The target was the Ig-like C2-type domain of human CDON (cell adhesion molecule-related/down-regulated by oncogenes): PYFTSEPLSAVQKLGGPVVLHCSAQPVTTRISWLHNGKTLDGNLEHVKIHQGTLTILSLNSSLLGYYQCLANNSIGAIVSGPATVS

The starting design was a 71-residue minibinder: SERAREFVREFEILARRAAQGESADEVIEEFRRFARRRHVFFTPAGLETFKRYAAAGDAEEGRRLLEEFFS

Backbone model:
């Protein structure tokens, strides 16, 4: 797979929203997210992941840091450059 | 693709070492580390496939898989 769009760093006040976007080809490629090198759980309160878009509804201090998009298939994955949320 | 060529080159080197008697497990671990340094994370199933190709002397099949992966 390869990235057609990688996330961009964002600056936001605590409590404010953050949206990070990622897209990859081919369209069958599965997208997931890393936060500070660890898999981000899509079931976290205030966090939604949908089709390559990571939405933080209300930023808190635990959600600050580096985000990376991971594009994977059955053979392996590639990882985007980091985007800082600060 | 330049990434595909870089990975193919490394795989071919490692496959030749396996053909010359190095452990396939050790060769594939080096390939895994090479990939990780370049932000590529092959699955265990993918690594086993590359290991089978290296052990069998099927460098051409490894090349095709890498070219497909990076296409």
């Amino acid at each position: 797979p390869y990235f057609t769009s990688e996330p961009l760093s964002a600056v936001q006040k605590l409590g404010g929203p953050v949206v990070l976007h990622c897209s990859a080809q081919p369209v069958t490629t599965r997208i997931s997210w890393l936060h500070n090198g660890k898999t981000l759980d899509g079931n976290l309160e205030h966090v939604k992941i949908h089709q390559g878009t990571l939405t933080i509804l209300s930023l808190n201090s635990s959600l600050l840091g580096y985000y990376q998009c991971l594009a994977n298939n059955s053979i392996g994955a590639i990882v985007s450059g980091p985007a800082t949320v600060s | 693709s330049e990434r595909a060529r870089e990975f193919v080159r490394e795989f071919e080197i490692l496959a030749r070492r396996a053909a010359q008697g190095e452990s396939a497990d050790e060769v594939i671990e080096e390939f895994r580390r090479f990939a990780r340094r370049r932000h590529v994370f092959f699955t265990p199933a993918g690594l086993e496939t590359f290991k089978r190709y290296a052990a069998a002397g099927d460098a051409e099949e490894g090349r095709r898989l890498l070219e497909e992966f990076f296409s």

The site on the target comprised the strand residues Gln68, Leu70, Asn73, Gly76, Ala77, Ile78 and Val79, and the loop residues Pro1, Pro26, Ser74 and Ile75. All structures and outcomes described here were computed by a model, and none was measured in an experiment. Each candidate was made from, and compared with, the best design so far, called the template. The starting design had no reliable placement on the target, so its residues had no assignable contacts.

The first candidate combined H39L, in a binder loop, with F41Y and F42L in the adjoining strand. Predicted affinity stayed about the same. Changing these side chains did not settle the binder's placement, and the mutations were dropped.

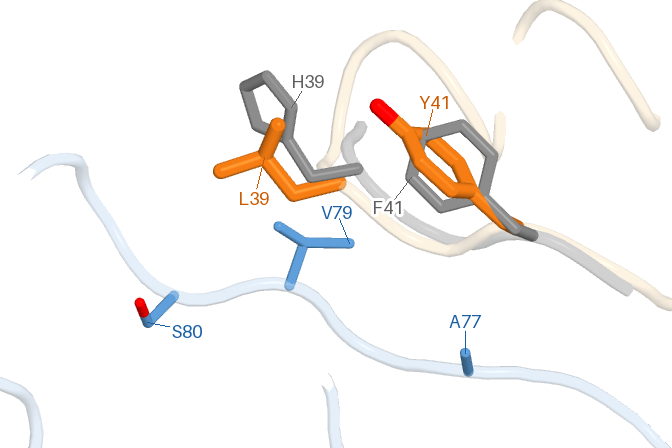
F41Y and H39L near target Ala77, Val79 and Ser80, with old side chains in gray, new ones in orange and target residues in blue. Each close-up shows one of several predicted models, with close polar atoms joined by dashes; the text counts only contacts that most of the models share.

Next, A35G in the binder's second helix and T43S in the loop after its strand each removed a methyl group. Computed binding was essentially unchanged. The pose remained uncertain, and the starting design stayed as the template.

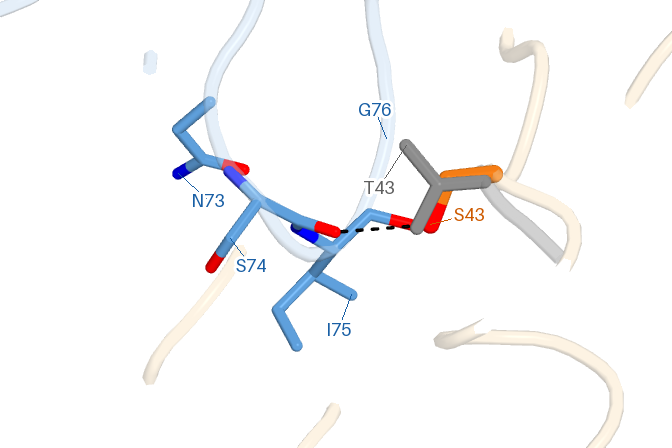
T43S beside target Asn73, Ser74, Ile75 and Gly76.

L65V and F69L shrank two hydrophobic side chains in the binder's fourth helix. This pair was expected to hurt binding. Lost nonpolar surface may have been responsible, but there was no dependable pose to check that against.

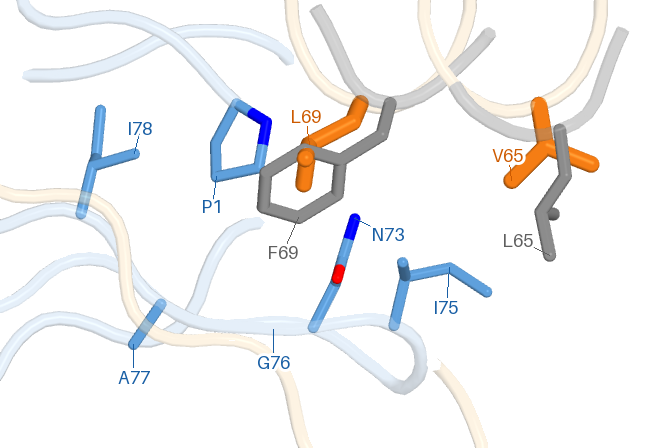
F69L and L65V with target Pro1, Asn73 and Ile75 through Ile78.

V40W and F41W put two tryptophans in the binder's strand, while F69M exchanged a ring in the fourth helix for a flexible chain. Predicted affinity decreased. With the placement still unresolved, the added bulk could not be distinguished from the lost ring as the cause.

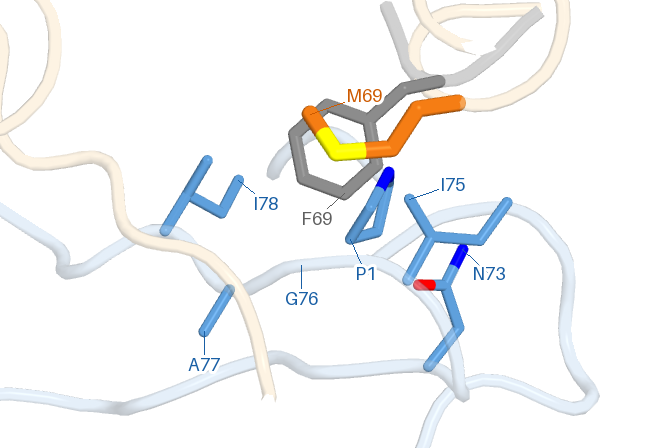
F69M with target Pro1, Asn73 and Ile75 through Ile78.

Another candidate paired F41W with F69T, which placed a small, polar, branched residue in the fourth helix. Computed binding went down, and no clear pose emerged. Threonine is generally a poor helix former, though the tryptophan could also have contributed.

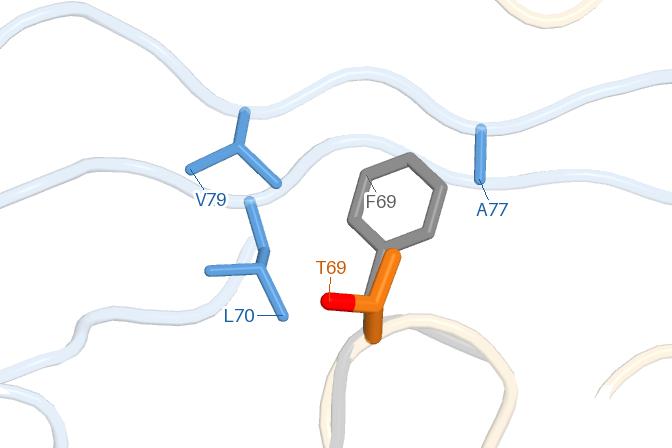
F69T with target Leu70, Ala77 and Val79, the old binder laid onto the new pose.

T43L removed the hydroxyl from the loop after the binder's strand, and S71Y added an aromatic ring at its C terminus. Together they lowered predicted affinity. No trustworthy contacts were available to explain why.

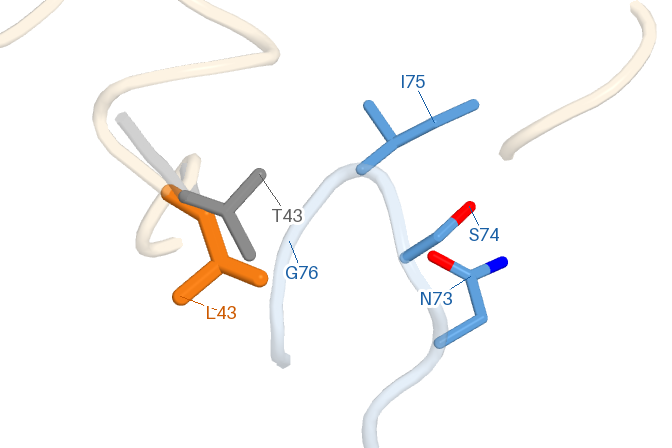
T43L beside target Asn73 through Gly76.

F7L and F31L replaced phenylalanines in the binder's first and second helices, accompanied by T43S in the loop. Predicted affinity increased, and this candidate became the template. It had a defined pose, in which binder Ser43 hydrogen-bonded to the backbone of target Ser74 and Ile75 and also made a backbone-to-backbone bond with Ile75. Neither leucine touched the target consistently. Since T43S had brought no gain alongside A35G, the leucines may have helped by adjusting the binder's internal packing, although no mutation was tested alone.

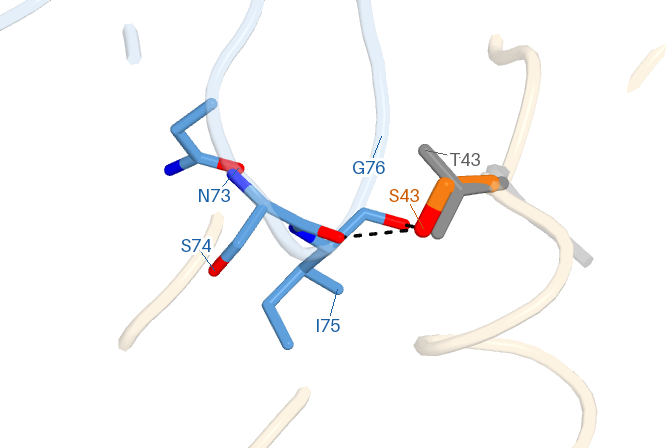
T43S with target Asn73, Ser74, Ile75 and Gly76.

R3A, F50D and F69W altered the first, third and fourth helices of this template. Binder Arg3 had grazed target Ile78, and binder Phe50 had grazed Ile75, whereas binder Phe69 had nestled against target Pro1, Asn73, Ile75, Gly76, Ala77 and Ile78. Computed binding went down sharply, and the pose became unreliable. Tryptophan may have been too large for that surface, and aspartate may have put a charge in nonpolar surroundings.

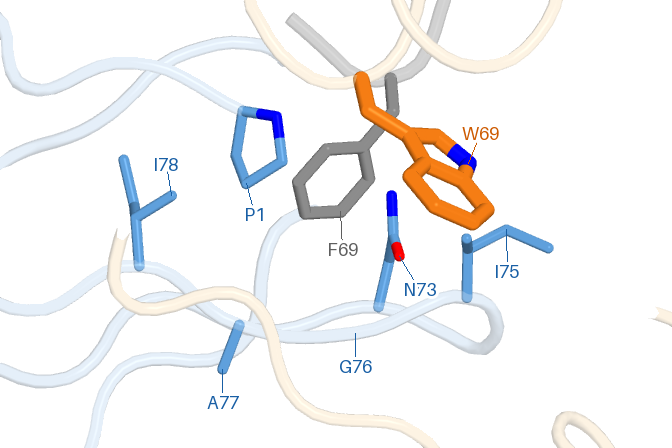
F69W laid onto the template's pose, with target Pro1, Asn73 and Ile75 through Ile78.

F41L and F42D changed the binder's strand. There, Phe41 had shared a backbone hydrogen bond with target Ala77 and leaned on target Val79, while Phe42 had rested against target Ile75. The pair was expected to hurt binding badly, and the model could no longer place the binder with confidence. Aspartate was a plausible cause, since it is a weak strand former and a poor partner for isoleucine.

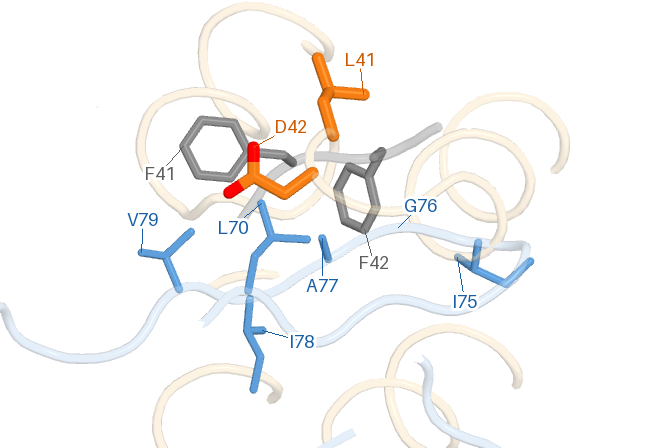
F41L and F42D laid onto the template's pose, with target Leu70 and Ile75 through Val79.

F41L was then combined with G46L in the third helix, where binder Gly46 had lightly brushed target Ser74 and Ile75. A large decrease in predicted affinity followed, with no settled pose. Glycine may have allowed a close approach that leucine obstructed, but F41L, shared with the previous candidate, could have contributed to both losses.

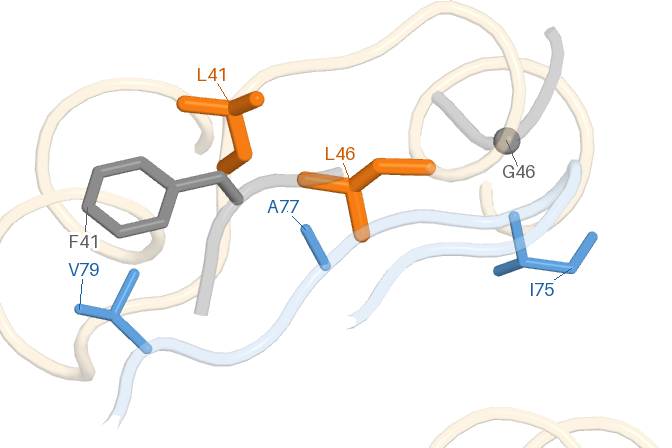
F41L and G46L laid onto the template's pose, with target Ile75, Ala77 and Val79.

A45N changed a third-helix residue that had only skimmed target Ser74, and F69Y added a hydroxyl to the ring lying on the target's Pro1, Asn73 and Ile75 through Ile78. Computed binding fell steeply, and the placement again became uncertain. Burying a hydroxyl without a partner is costly, which could explain the result, although the asparagine could not be ruled out.

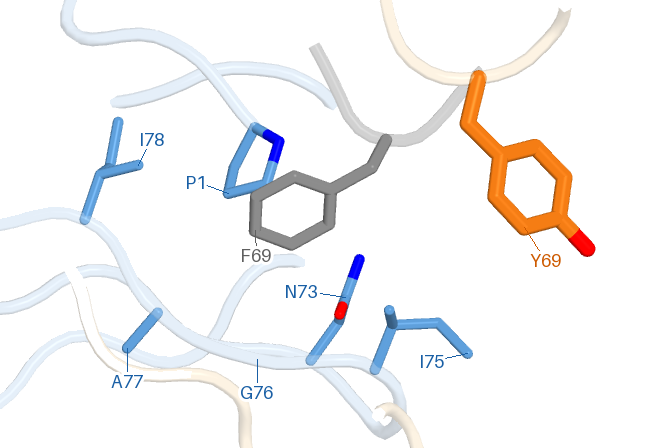
F69Y laid onto the template's pose, with target Pro1, Asn73 and Ile75 through Ile78.

F41I replaced the strand residue that met target Ala77 and Val79, while T49E introduced a charge at a third-helix position with no lasting target contact. Predicted affinity increased greatly, and both mutations entered the template. Binder Ile41 kept the backbone bond to Ala77 and the packing against Val79, and binder Glu49 found no steady partner on the target, so the contacts did not explain the gain. Isoleucine branches at its beta carbon and favors strands, so it may have steadied the pairing. Glutamate also generally suits a helix better than threonine does.

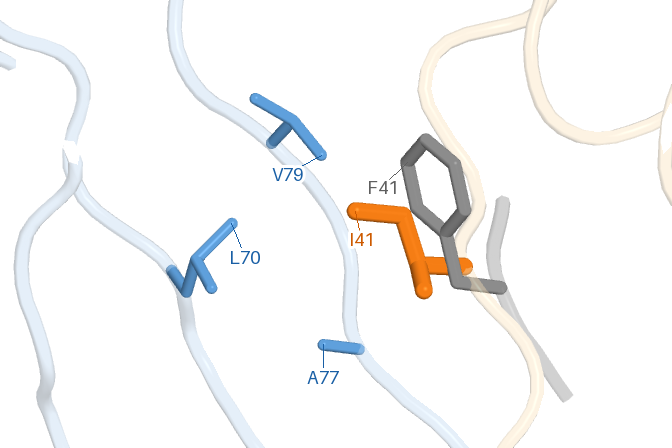
F41I with target Leu70, Ala77 and Val79.

I41F restored the ring opposite target Ala77 and Val79, and L65A trimmed a fourth-helix side chain that had pressed against target Ile75. This combination was expected to hurt binding severely. Binder Phe41 retained the strand contacts, but Ala65 no longer reached the target steadily, and binder Phe42 also lost its contact with Ile75. The loss probably reflected weaker hydrophobic cover around Ile75, the removal of binder Ile41, or both.

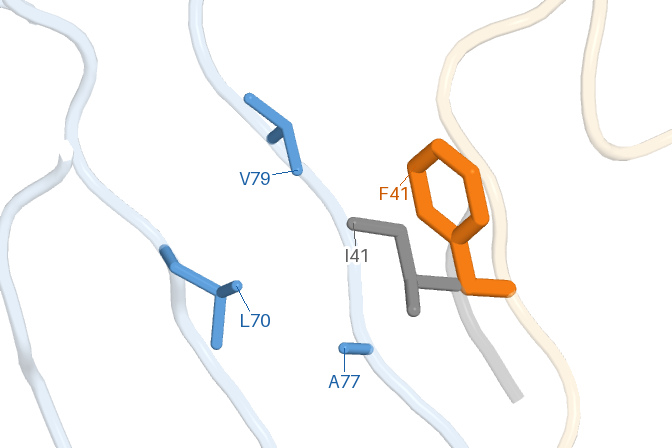
I41F with target Leu70, Ala77 and Val79.

The single mutation E61G removed a fourth-helix side chain that had made no sustained contact with the target. Computed binding went up, and the mutation was carried forward. Gly61 made no steady contact either, but farther along the helix, binder Glu68 now lay against target Ile75 and binder Phe69 gained a backbone hydrogen bond to target Asn73. Glycine usually destabilizes helices, yet here it may have let this one settle closer to the target.

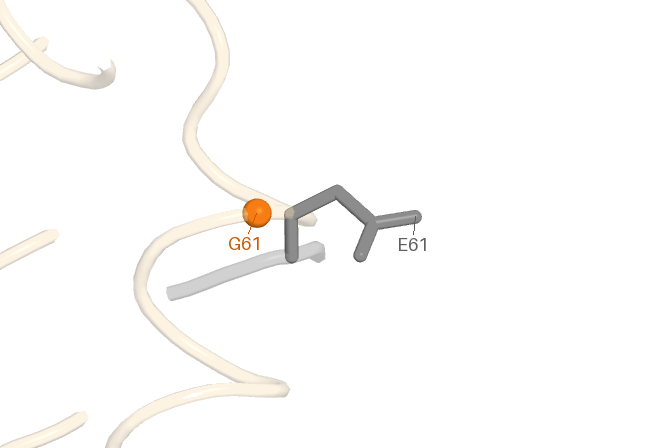
E61G, with no target residue close enough to be drawn.

S43T added a methyl group to the binder residue bonded to the backbone of target Ser74 and Ile75, and E68D shortened the side chain lying against Ile75. Predicted affinity decreased. Binder Thr43 kept the hydrogen bonds and added packing against Ile75, but Asp68 lost its contact, and binder Phe69 lost its bond to target Asn73. The new packing apparently did not make up for a loosened fourth helix.

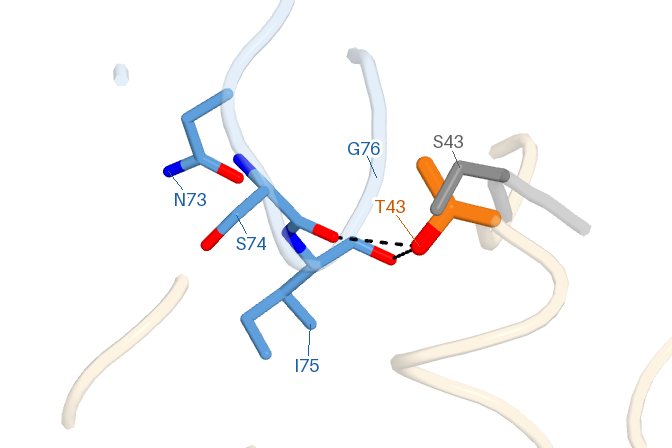
S43T beside target Asn73 through Gly76.

I41V, E68L and F69S came together. In the template, Ile41 had met target Ala77 and Val79, Glu68 had touched target Ile75, and Phe69 had covered its broad patch. Computed binding dropped a long way. Binder Val41 kept the bond to Ala77 but lost Val79, Leu68 made no steady contact, and Ser69 retained only the Asn73 backbone bond and packing against Ile75. Elsewhere, binder Arg3 gained packing with target Ile78, as did binder Ser43 and Phe50 with Ile75. These gains seemingly could not replace what the original side chains had supplied.

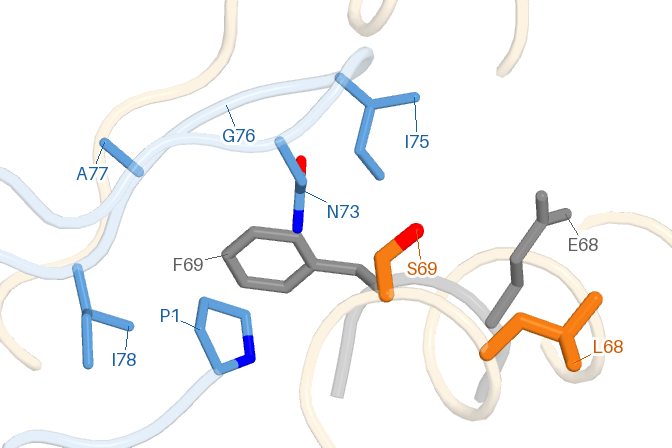
F69S and E68L with target Pro1, Asn73 and Ile75 through Ile78.

A45R and F70L changed binder residues that had made glancing contact with target Ser74 and Pro1, respectively. The result was a large decrease in predicted affinity. Binder Arg45 still only brushed Ser74, and Leu70 now grazed target Ile78, while neighboring Phe69 lost both its Asn73 bond and its Ile78 packing. One or both peripheral positions may therefore have helped to seat Phe69.

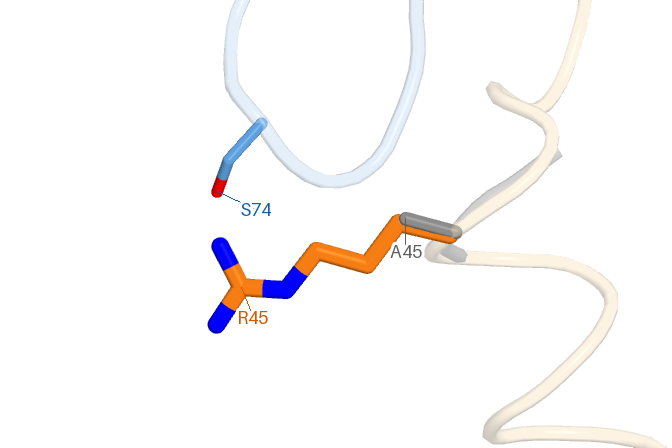
A45R beside target Ser74.

K51R exchanged one positive side chain for another in the binder's third helix, where the lysine had no persistent target contact. Computed binding held about level, and the template was kept. The arginine did not engage the target either, as might be expected for a conservative change outside the interface.

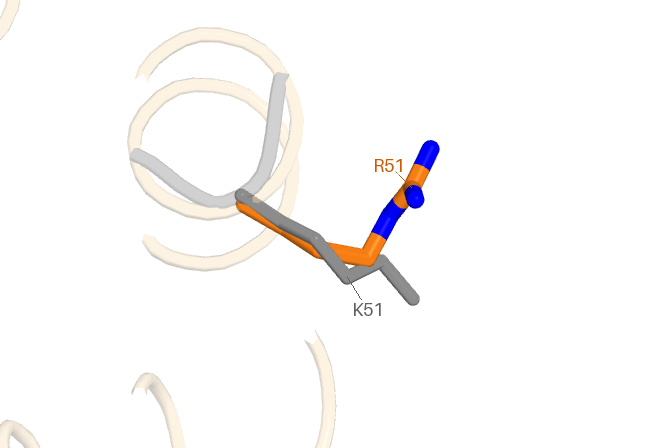
K51R, with no target residue near enough to be shown.

The best design was the candidate that added E61G to F7L, F31L, F41I, T43S and T49E. It had a confidently modelled interface and far higher predicted affinity than the start: SERARELVREFEILARRAAQGESADEVIEELRRFARRRHVIFSPAGLEEFKRYAAAGDAEGGRRLLEEFFS

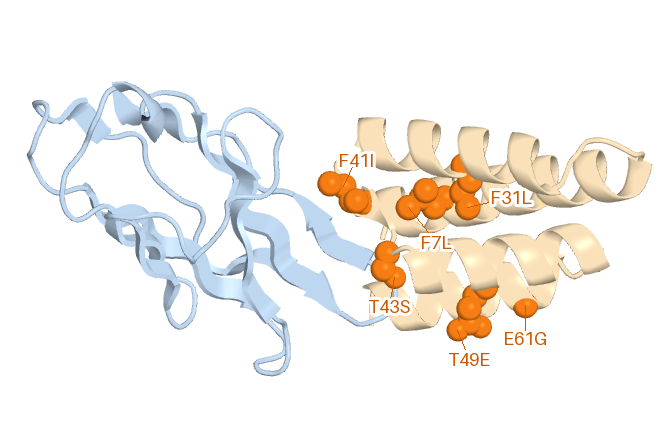
The whole final complex, with the target in pale blue, the binder in pale orange and side chains that differ from the start as orange spheres.

For this target, the predictions favored a binder that paired with the backbone from Ser74 to Val79 and covered the hydrophobic side chains along it. Binder His39, Ile41 and Ser43 made backbone bonds to target Val79, Ala77 and Ile75, respectively, with His39 and Ile41 also packing against Val79. The preferred combination had a beta-branched side chain at binder position 41 long enough to reach Val79, and a small hydroxyl side chain at position 43. Target Ile75 was enclosed by the hydrophobic binder residues Phe42, Leu65 and Phe69, together with the long side chain of Glu68.

At binder position 69, the predictions favored phenylalanine, spread across target Pro1, Asn73 and Ile75 through Ile78. Every candidate with a smaller, larger or more polar residue there had lower computed binding, though each carried other mutations too. With the same caveat, the predictions argued against aspartate at binder positions 42 and 50, leucine at 41, added bulk at 45 and 46, and smaller side chains at 65, 68 and 70. They also favored glycine at 61, which appeared to help position the interface without being part of it.